# Nanobody substitutions against a putative quinol monooxygenase from Rhizobium

Target sequence: MVRLKIHPGKLDEFKRIAADSIRVAREKDTGTIRYDIFLNDNETEAVVYEEFANPAARLEHLANLDGNVAGMLAIVDMQAVVSF

Starting nanobody, numbered sequentially along the chain: QVQLQESGGGLVQAGGSLRLSCTTSGLVDDIAFLSWFRQAPGEEREFVGAIFVLRGTADYADSVKGRFTISRDNAKNTFYLQMNSLKTEDTAVYYCAALLAYLTSPNERYLYWGQGTQVTVSS

Modelled complex:
Amino acid sequence: MVRLKIHPGKLDEFKRIAADSIRVAREKDTGTIRYDIFLNDNETEAVVYEEFANPAARLEHLANLDGNVAGMLAIVDMQAVVSF
Amino acid sequence: QVQLQESGGGLVQAGGSLRLSCTTSGLVDDIAFLSWFRQAPGEEREFVGAIFVLRGTADYADSVKGRFTISRDNAKNTFYLQMNSLKTEDTAVYYCAALLAYLTSPNERYLYWGQGTQVTVSS
Repeated sequence: MVRLKIHPGKLDEFKRIAADSIRVAREKDTGTIRYDIFLNDNETEAVVYEEFANPAARLEHLANLDGNVAGMLAIVDMQAVVSF
Repeated sequence: QVQLQESGGGLVQAGGSLRLSCTTSGLVDDIAFLSWFRQAPGEEREFVGAIFVLRGTADYADSVKGRFTISRDNAKNTFYLQMNSLKTEDTAVYYCAALLAYLTSPNERYLYWGQGTQVTVSS
């Protein structure tokens, strides 16, 4: 589980990147078990629930995200949380 | 875990160039992206750019595109931020950060930070 704080004014861009990232996980990943993104009520923070079959599956996922990783890093503050 | 140390900061004239280094140690083979951020006094930390380590491809913030380049040396444990055509607005503390491919224990983080190096661009 990864917690993200969305930079002010970046909500629309966050939603676009998040939607594309979910599509990538569904369509291109082979080892991703779960990839869900939830916004809090006032849409200032999000939580990413991710689960992969093995470490190689996460590397595949990151590669398939391509430029979305850099795009997300530019608009959020990322806090690492324990993975399941 | 991963340890990161920036170096190479200093004072430079506007229009000049500077190369920052980020030396990595620990679980360096687990790094998926190496990123650069910067923070000016009284401002929030700003993304500068990131390199996808396995592909060697980099993406940059719009404010630095065409002026800054991220690379990795042959020693594999050091990454660089080449900064050209520097402007006074590039003055900041520069941090490197490592985004790991995966977590191996509940106490690890996906993102590790260096200590920062000061870059000052004078007019």

All structures here are predictions, and every effect on binding is judged from those models rather than measured.

## L54->P, Y102->E and Y110->L

In the starting binder, CDR2 residue L54 grazes target L59. In CDR3, Y102 rests on target P55, while Y110 lies against target V2 and R58 and hydrogen-bonds to E50, R58 and S83. With all three replaced, the modelled interface improves, and this candidate becomes the baseline.

P54 sits more firmly on target L59, E102 keeps the P55 contact, and L110 meets target V2 and M78. Binder F37 reaches target L73, while binder R55 loses its salt bridge to D66. Added nonpolar contact may outweigh the lost polar bonds, but no single substitution can take the credit.

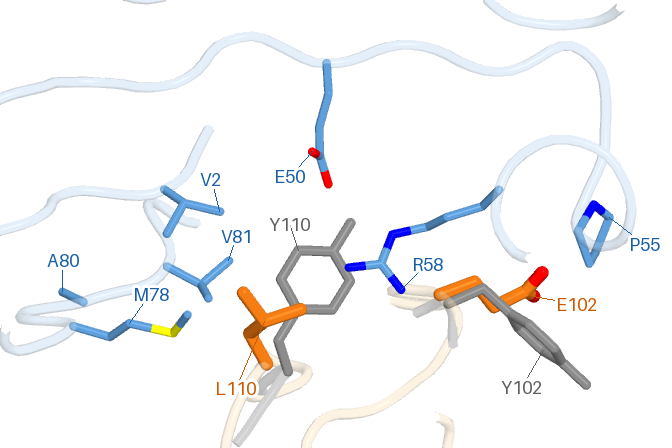
Y110->L and Y102->E near target V2, E50, P55, R58 and M78, with old side chains gray, new ones orange and target residues blue. In every panel, a dashed line is a polar contact in that particular model; the text counts only contacts that most of the models share.

## D59->H

Binder D59, in CDR2, lies against target A70. Histidine comes out far ahead in the prediction and is carried forward.

H59 keeps A70, adds contact with target D66 and G67, and hydrogen-bonds to D66. Binder F33 and F52 also settle against D66. Replacing a negative charge near this acidic residue with a ring that can donate a hydrogen bond probably explains the gain.

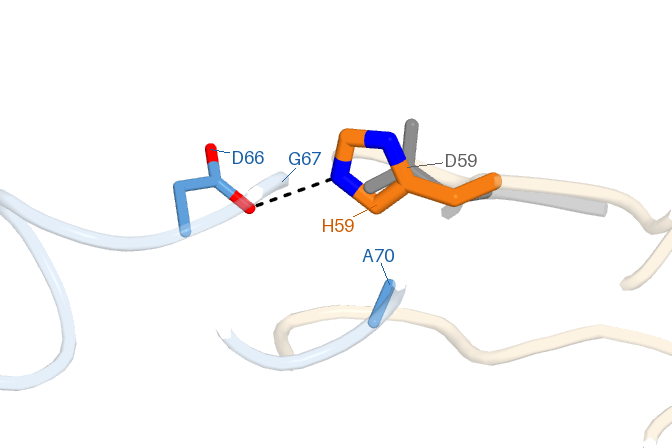
D59->H beside target D66, G67 and A70.

## H59->R

The next candidate puts arginine in place of the binder histidine that spans target D66, G67 and A70. The modelled interface deteriorates sharply, so H59 stays.

R59 forms a salt bridge with D66 but leaves A70, and binder framework residue F47 loses target L73 and A74. Charge pairing appears insufficient when a longer side chain disturbs the nearby packing.

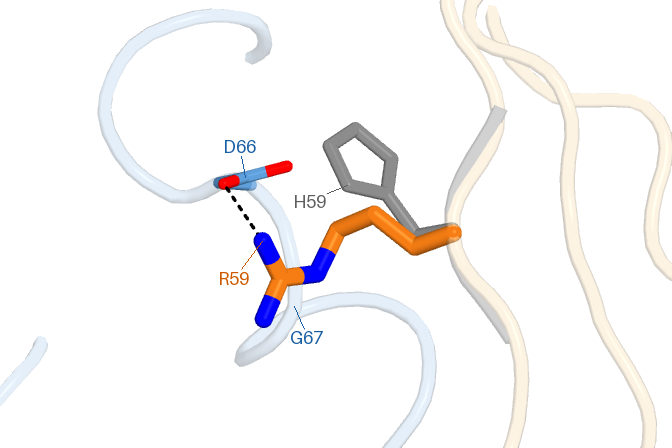
H59->R near target D66 and G67, with the old binder laid onto the new pose.

## T57->N, L100->Q and E108->Y

Binder T57 in CDR2 only brushes target D66. In CDR3, the L100 backbone hydrogen-bonds to target R58, and E108 grazes target V81. This combination falls behind the baseline in the prediction.

N57 gains a hydrogen bond to D66, but neither Q100 nor Y108 holds a steady contact. Binder F52 also leaves D66, and binder R55 loses its bond to the target A63 backbone. The losses may outweigh the new bond, though their individual costs are unknown.

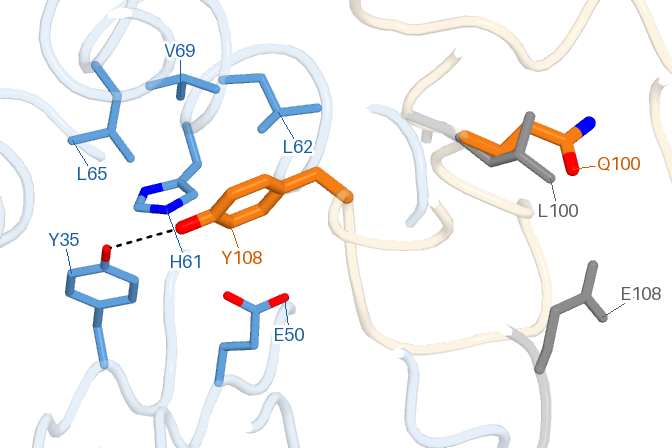
E108->Y and L100->Q near target Y35, E50, H61, L62, L65 and V69, with the old binder laid onto the new pose.

## F52->V, L99->A and L110->I

Binder F52 in CDR2 covers target L59, L62, A63 and D66. Binder L99 lightly touches target V69, and L110 rests on target V2 and M78. The candidate comes out far behind in the prediction.

V52 reaches only D66 and V69, A99 has no lasting contact, and I110 adds target V81. Losing the ring's broad coverage of the target helix is a plausible cause, but it is not tested alone.

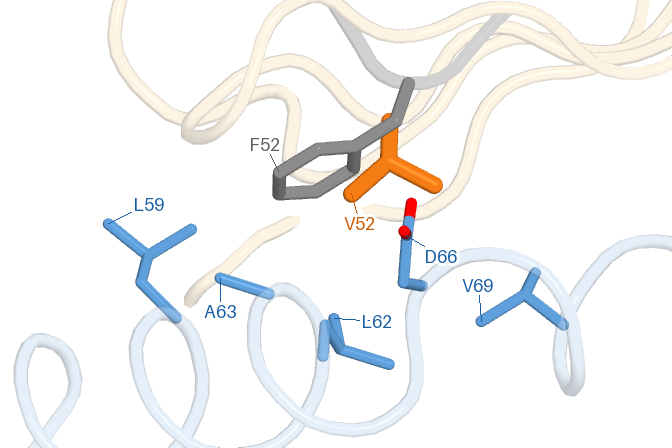
F52->V beside target L59, L62, A63, D66 and V69.

## F33->E

The binder's CDR1 residue F33 presses against target D66 and V69. With glutamate there, the modelled interface deteriorates severely.

No reliable pose emerges, so new contacts cannot be assigned. A carboxylate would probably be poorly accommodated between an acidic residue and a nonpolar one.

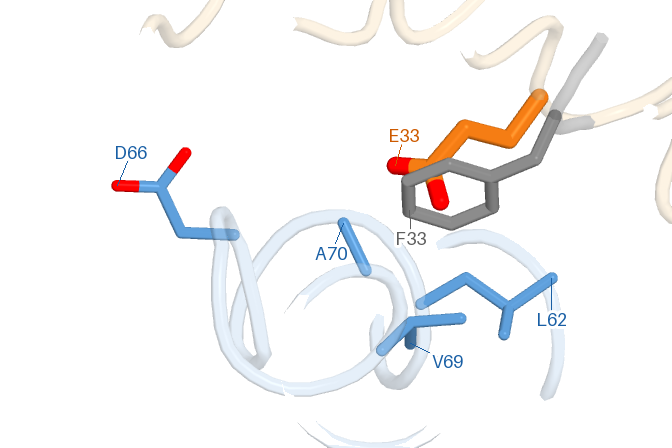
F33->E near target L62, D66, V69 and A70.

## L103->V

Binder L103, in CDR3, makes only glancing contact with target V81. Shortening it to valine leaves the prediction essentially unchanged, and the baseline keeps leucine.

V103 touches V81 just as lightly. Elsewhere, binder L99 gains target M78 and binder L111 loses target L73. Position 103 seems too peripheral for this small change to matter.

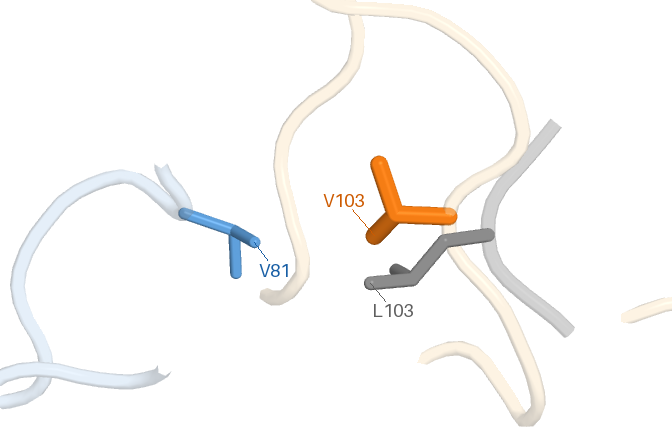
L103->V beside target V81.

## L110->Q

Glutamine replaces the binder leucine lying on target V2 and M78. The candidate is about level with the baseline in the prediction and is not adopted.

Q110 merely skims M78, and binder F37 leaves target L73. That a polar residue is tolerated suggests the leucine's nonpolar contacts contribute little.

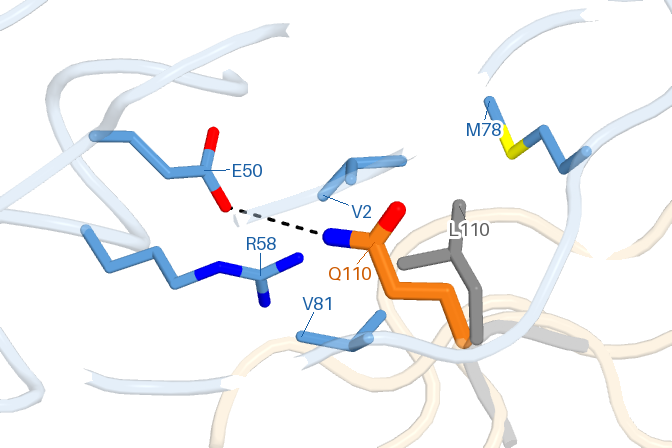
L110->Q near target V2, E50, R58, M78 and V81.

## T57->H

Binder T57, at the edge of target D66, becomes histidine. The modelled interface holds roughly steady, and threonine remains.

H57 lies against D66 and hydrogen-bonds to it. As in the asparagine candidate, however, binder F52 loses D66 and binder R55 loses the target A63 backbone. The gains and losses may cancel.

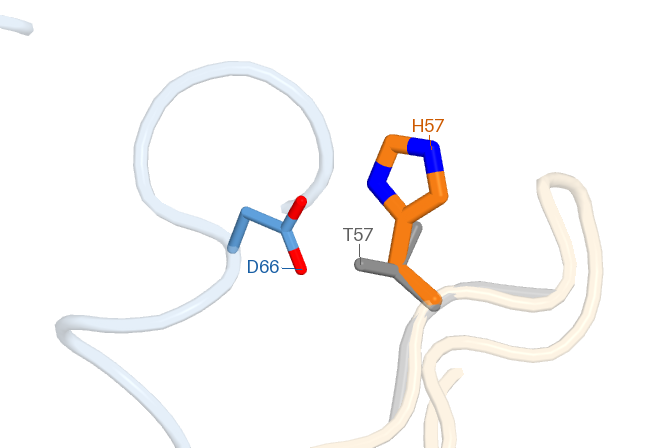
T57->H beside target D66.

## L100->S

Binder L100 engages target R58 through its backbone. Serine makes no appreciable difference to the prediction, so the baseline stands.

S100 keeps the same hydrogen bond, which does not need a leucine side chain. The loss of that bond in the earlier glutamine candidate may therefore reflect the glutamine itself or its companion substitutions.

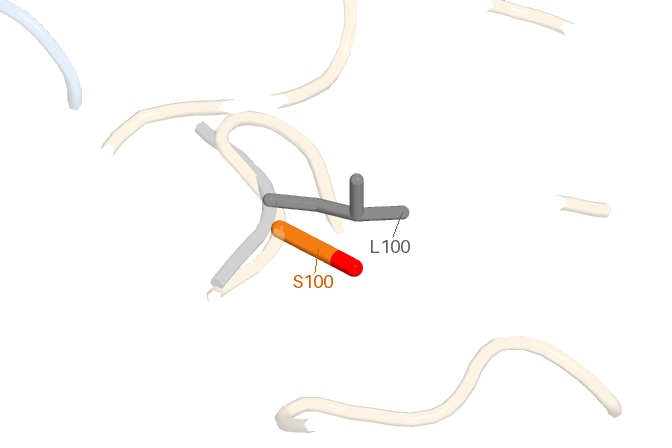
L100->S, with no target residue close enough to be drawn.

## F33->R, T57->W and A101->P

Binder F33 rests on target D66 and V69, T57 brushes D66, and the backbone of A101 in CDR3 hydrogen-bonds to target R58. Changing all three puts the candidate far behind in the prediction.

The model finds no dependable pose. Arginine removes an aromatic contact, tryptophan adds bulk and proline constrains the loop backbone, so any of them could be responsible.

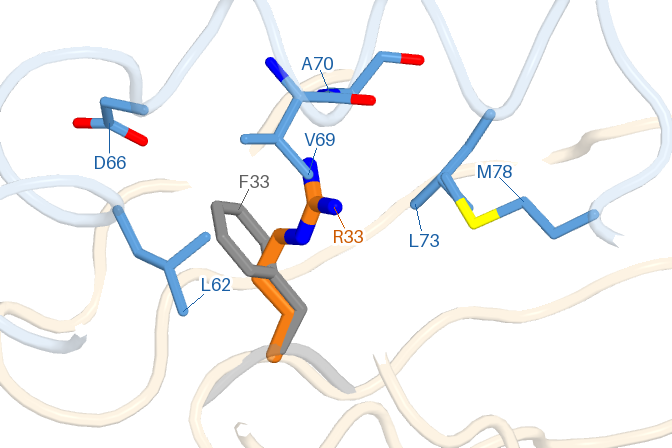
F33->R near target L62, D66, V69, A70, L73 and M78, with the variant laid onto the earlier design's pose.

## L111->G

Binder L111, in CDR3, leans on target L73. When glycine takes its place, the modelled interface deteriorates.

G111 makes no steady contact. Other candidates lose the L73 contact without penalty, so that loss alone is an incomplete explanation. Removing the side chain may also leave a gap or loosen the loop.

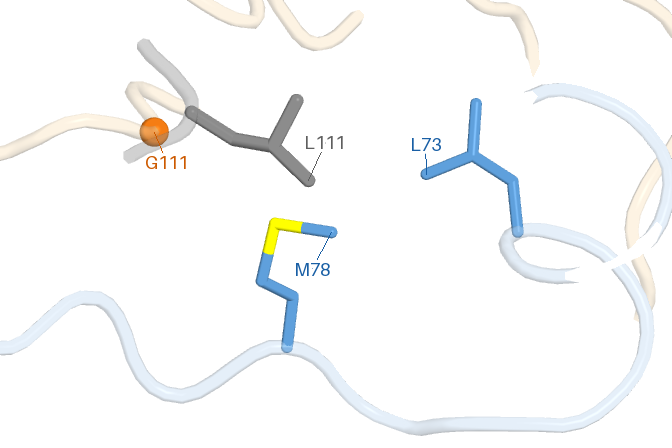
L111->G near target L73 and M78.

## E102->D

Binder E102 sits against target P55, and aspartate shortens it by one carbon. The prediction shows little change, and the baseline is retained.

D102 keeps the P55 contact. The length of an acidic side chain seems unimportant here.

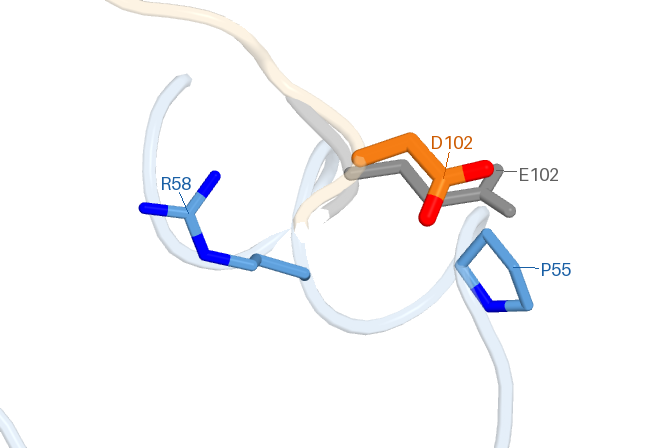
E102->D beside target P55 and R58.

## E102->Y

The same binder glutamate on target P55 now reverts to the starting tyrosine. The modelled interface improves, making this candidate the baseline.

Y102 also contacts P55, and an aromatic face probably suits the proline ring better than either acid does. Binder L99 gains target M78, while F37 and L111 lose target L73. The result suggests that the first candidate advanced despite its glutamate, although the background now includes H59.

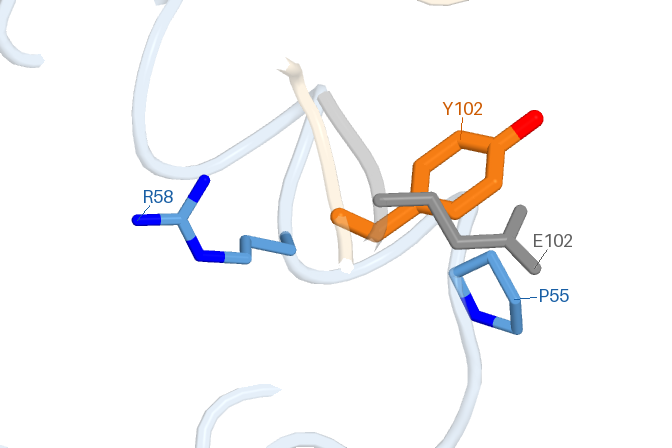
E102->Y beside target P55 and R58.

## P54->I, Y102->F and L110->Y

In this baseline, binder P54 just reaches target L59, Y102 lies on target P55, and L110 skims target V2, R58 and M78. The triple substitution comes out behind in the prediction.

I54 rests on target L59, F102 keeps P55, and Y110 contacts V2 and hydrogen-bonds to R58. Binder F52, however, loses target L59 and L62. Isoleucine may displace that ring, though the candidate does not isolate the effect.

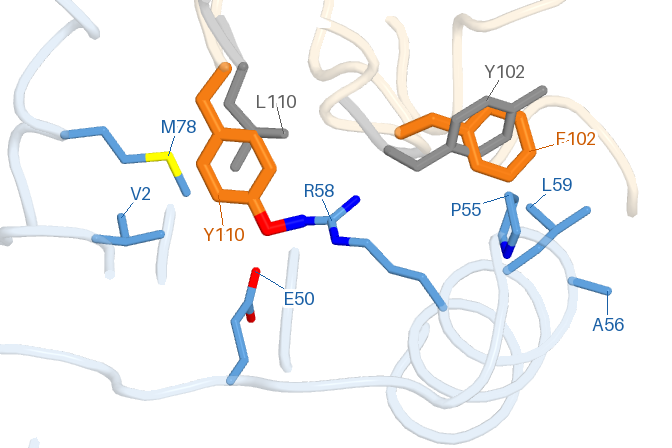
L110->Y and Y102->F near target V2, E50, P55, R58, L59 and M78.

## F33->I, L103->F and P106->D

Binder F33 covers target D66 and V69, L103 grazes target V81 and S83, and P106 in CDR3 has no steady contact. The modelled interface deteriorates markedly when they are replaced together.

F103 spreads across target V81, V82 and S83, while D106 stays unengaged. I33 keeps only V69, and binder R55 and T57 lose their polar bonds to D66. Added contact at the edge apparently cannot offset the disruption around D66.

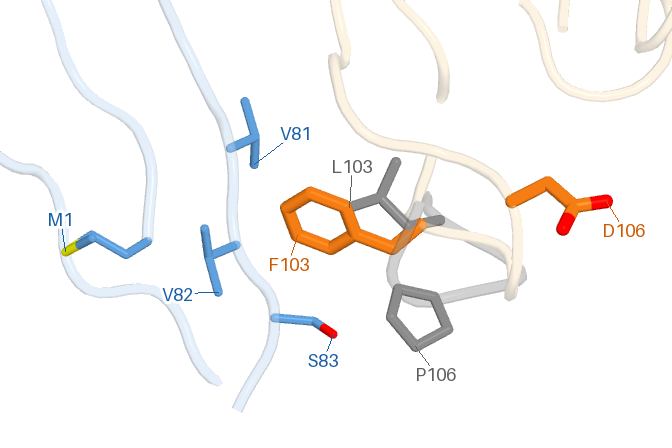
L103->F and P106->D near target M1, V81, V82 and S83.

## F33->Y

Tyrosine adds a hydroxyl to the binder ring that contacts target D66 and V69. In the prediction, this candidate trails the baseline.

Y33 keeps V69 and hydrogen-bonds to D66. Meanwhile, binder R55 loses its salt bridge to D66, F52 loses target L59, and H59 loses target G67. The hydroxyl may crowd a site that CDR2 already serves well.

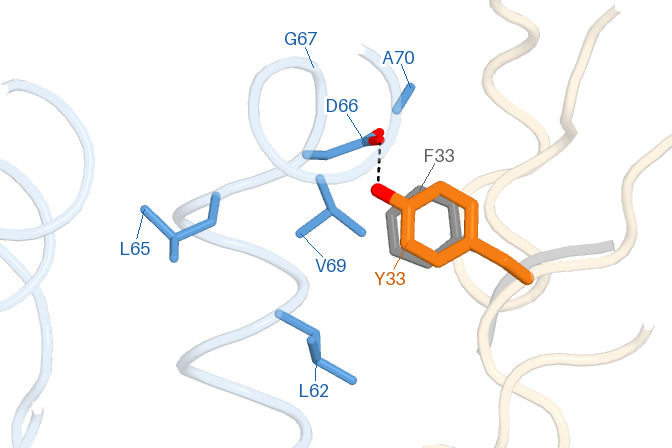
F33->Y among target L62, L65, D66, G67, V69 and A70.

## F33->L, L99->M and Y102->F

Binder F33 lies on target D66 and V69, L99 on target M78, and Y102 on target P55. Substituting all three leaves the candidate far behind in the prediction.

M99 and F102 keep their partners, but L33 holds only V69. Binder R55 loses its D66 salt bridge, and L111 leaves M78. The resemblance to the I33 candidate points toward position 33, without excluding the other substitutions.

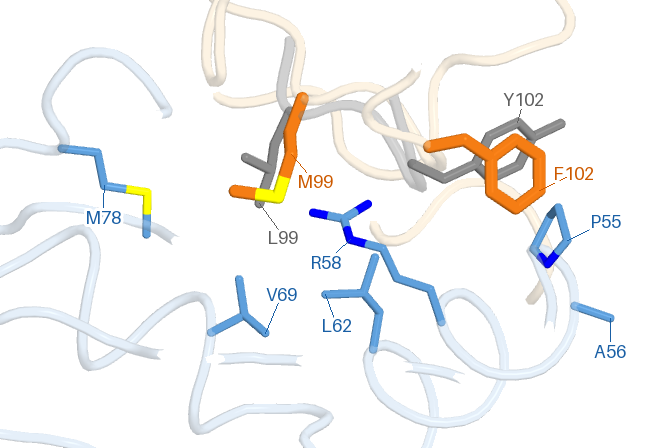
Y102->F and L99->M near target P55, R58, L62, V69 and M78.

## T57->I

In the current baseline, binder T57 hydrogen-bonds to target D66. With isoleucine, the modelled interface deteriorates.

I57 lacks the hydroxyl and only brushes D66. Binder F52 leaves D66, and binder R55 loses both its salt bridge and its bond to target A63. Since histidine was tolerated earlier, the position seems to prefer a hydrogen-bond donor.

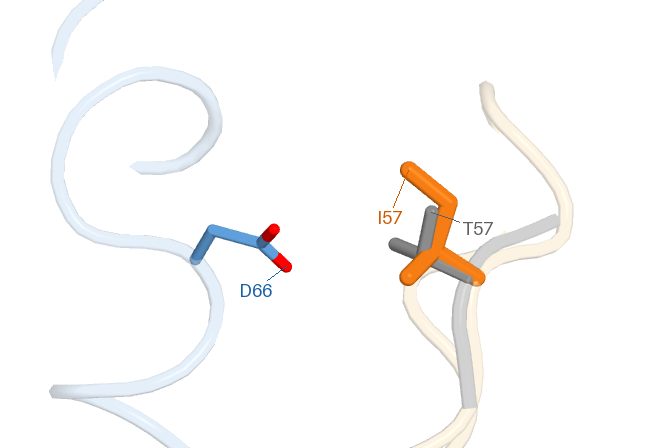
T57->I beside target D66.

## The resulting design

The best design is the baseline established by E102->Y, and it differs from the start by L54->P, D59->H and Y110->L. It comes out far ahead of the starting nanobody in the prediction, with a confidently modelled interface.

Final sequence: QVQLQESGGGLVQAGGSLRLSCTTSGLVDDIAFLSWFRQAPGEEREFVGAIFVPRGTAHYADSVKGRFTISRDNAKNTFYLQMNSLKTEDTAVYYCAALLAYLTSPNERLLYWGQGTQVTVSS

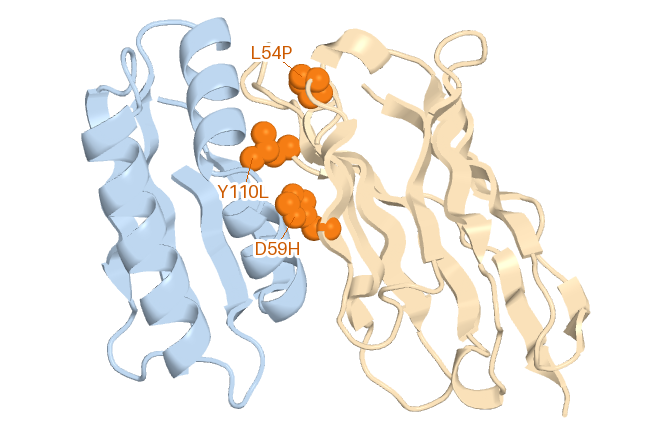
The whole final complex, with the target pale blue, the binder pale orange and side chains that differ from the start shown as orange spheres.

## What this target wants from a binder

The predictions favor a close fit around target D66 and the neighboring helical surface. Histidine at binder position 59 gives the largest isolated gain, bonding to D66 while covering G67 and A70. Binder T57 adds a hydrogen bond to D66, and binder R55 pairs with D66 and bonds to the target A63 backbone.

Aromatic side chains cover the surrounding surface in the model. Binder F33 lies on target D66 and V69, and every candidate that replaces it falls behind. Binder F52 covers target L59, L62, A63 and D66. Framework F47 covers target A70, L73 and A74, and framework R45 pairs with target D77, though neither is tested by substitution.

In CDR3, the predictions favor tyrosine over an acid at 102, against target P55, and leucine over glycine at 111, which joins L99 on target M78. The backbones of binder residues 100 and 101 bond to target R58. Positions 100, 103 and 110 tolerate serine, valine and glutamine, respectively.

The models argue against glutamate or tyrosine at binder position 33, aspartate or arginine at 59, and isoleucine at 57. A new hydrogen bond or salt bridge to target D66 offers no predicted gain when it displaces the contacts already there.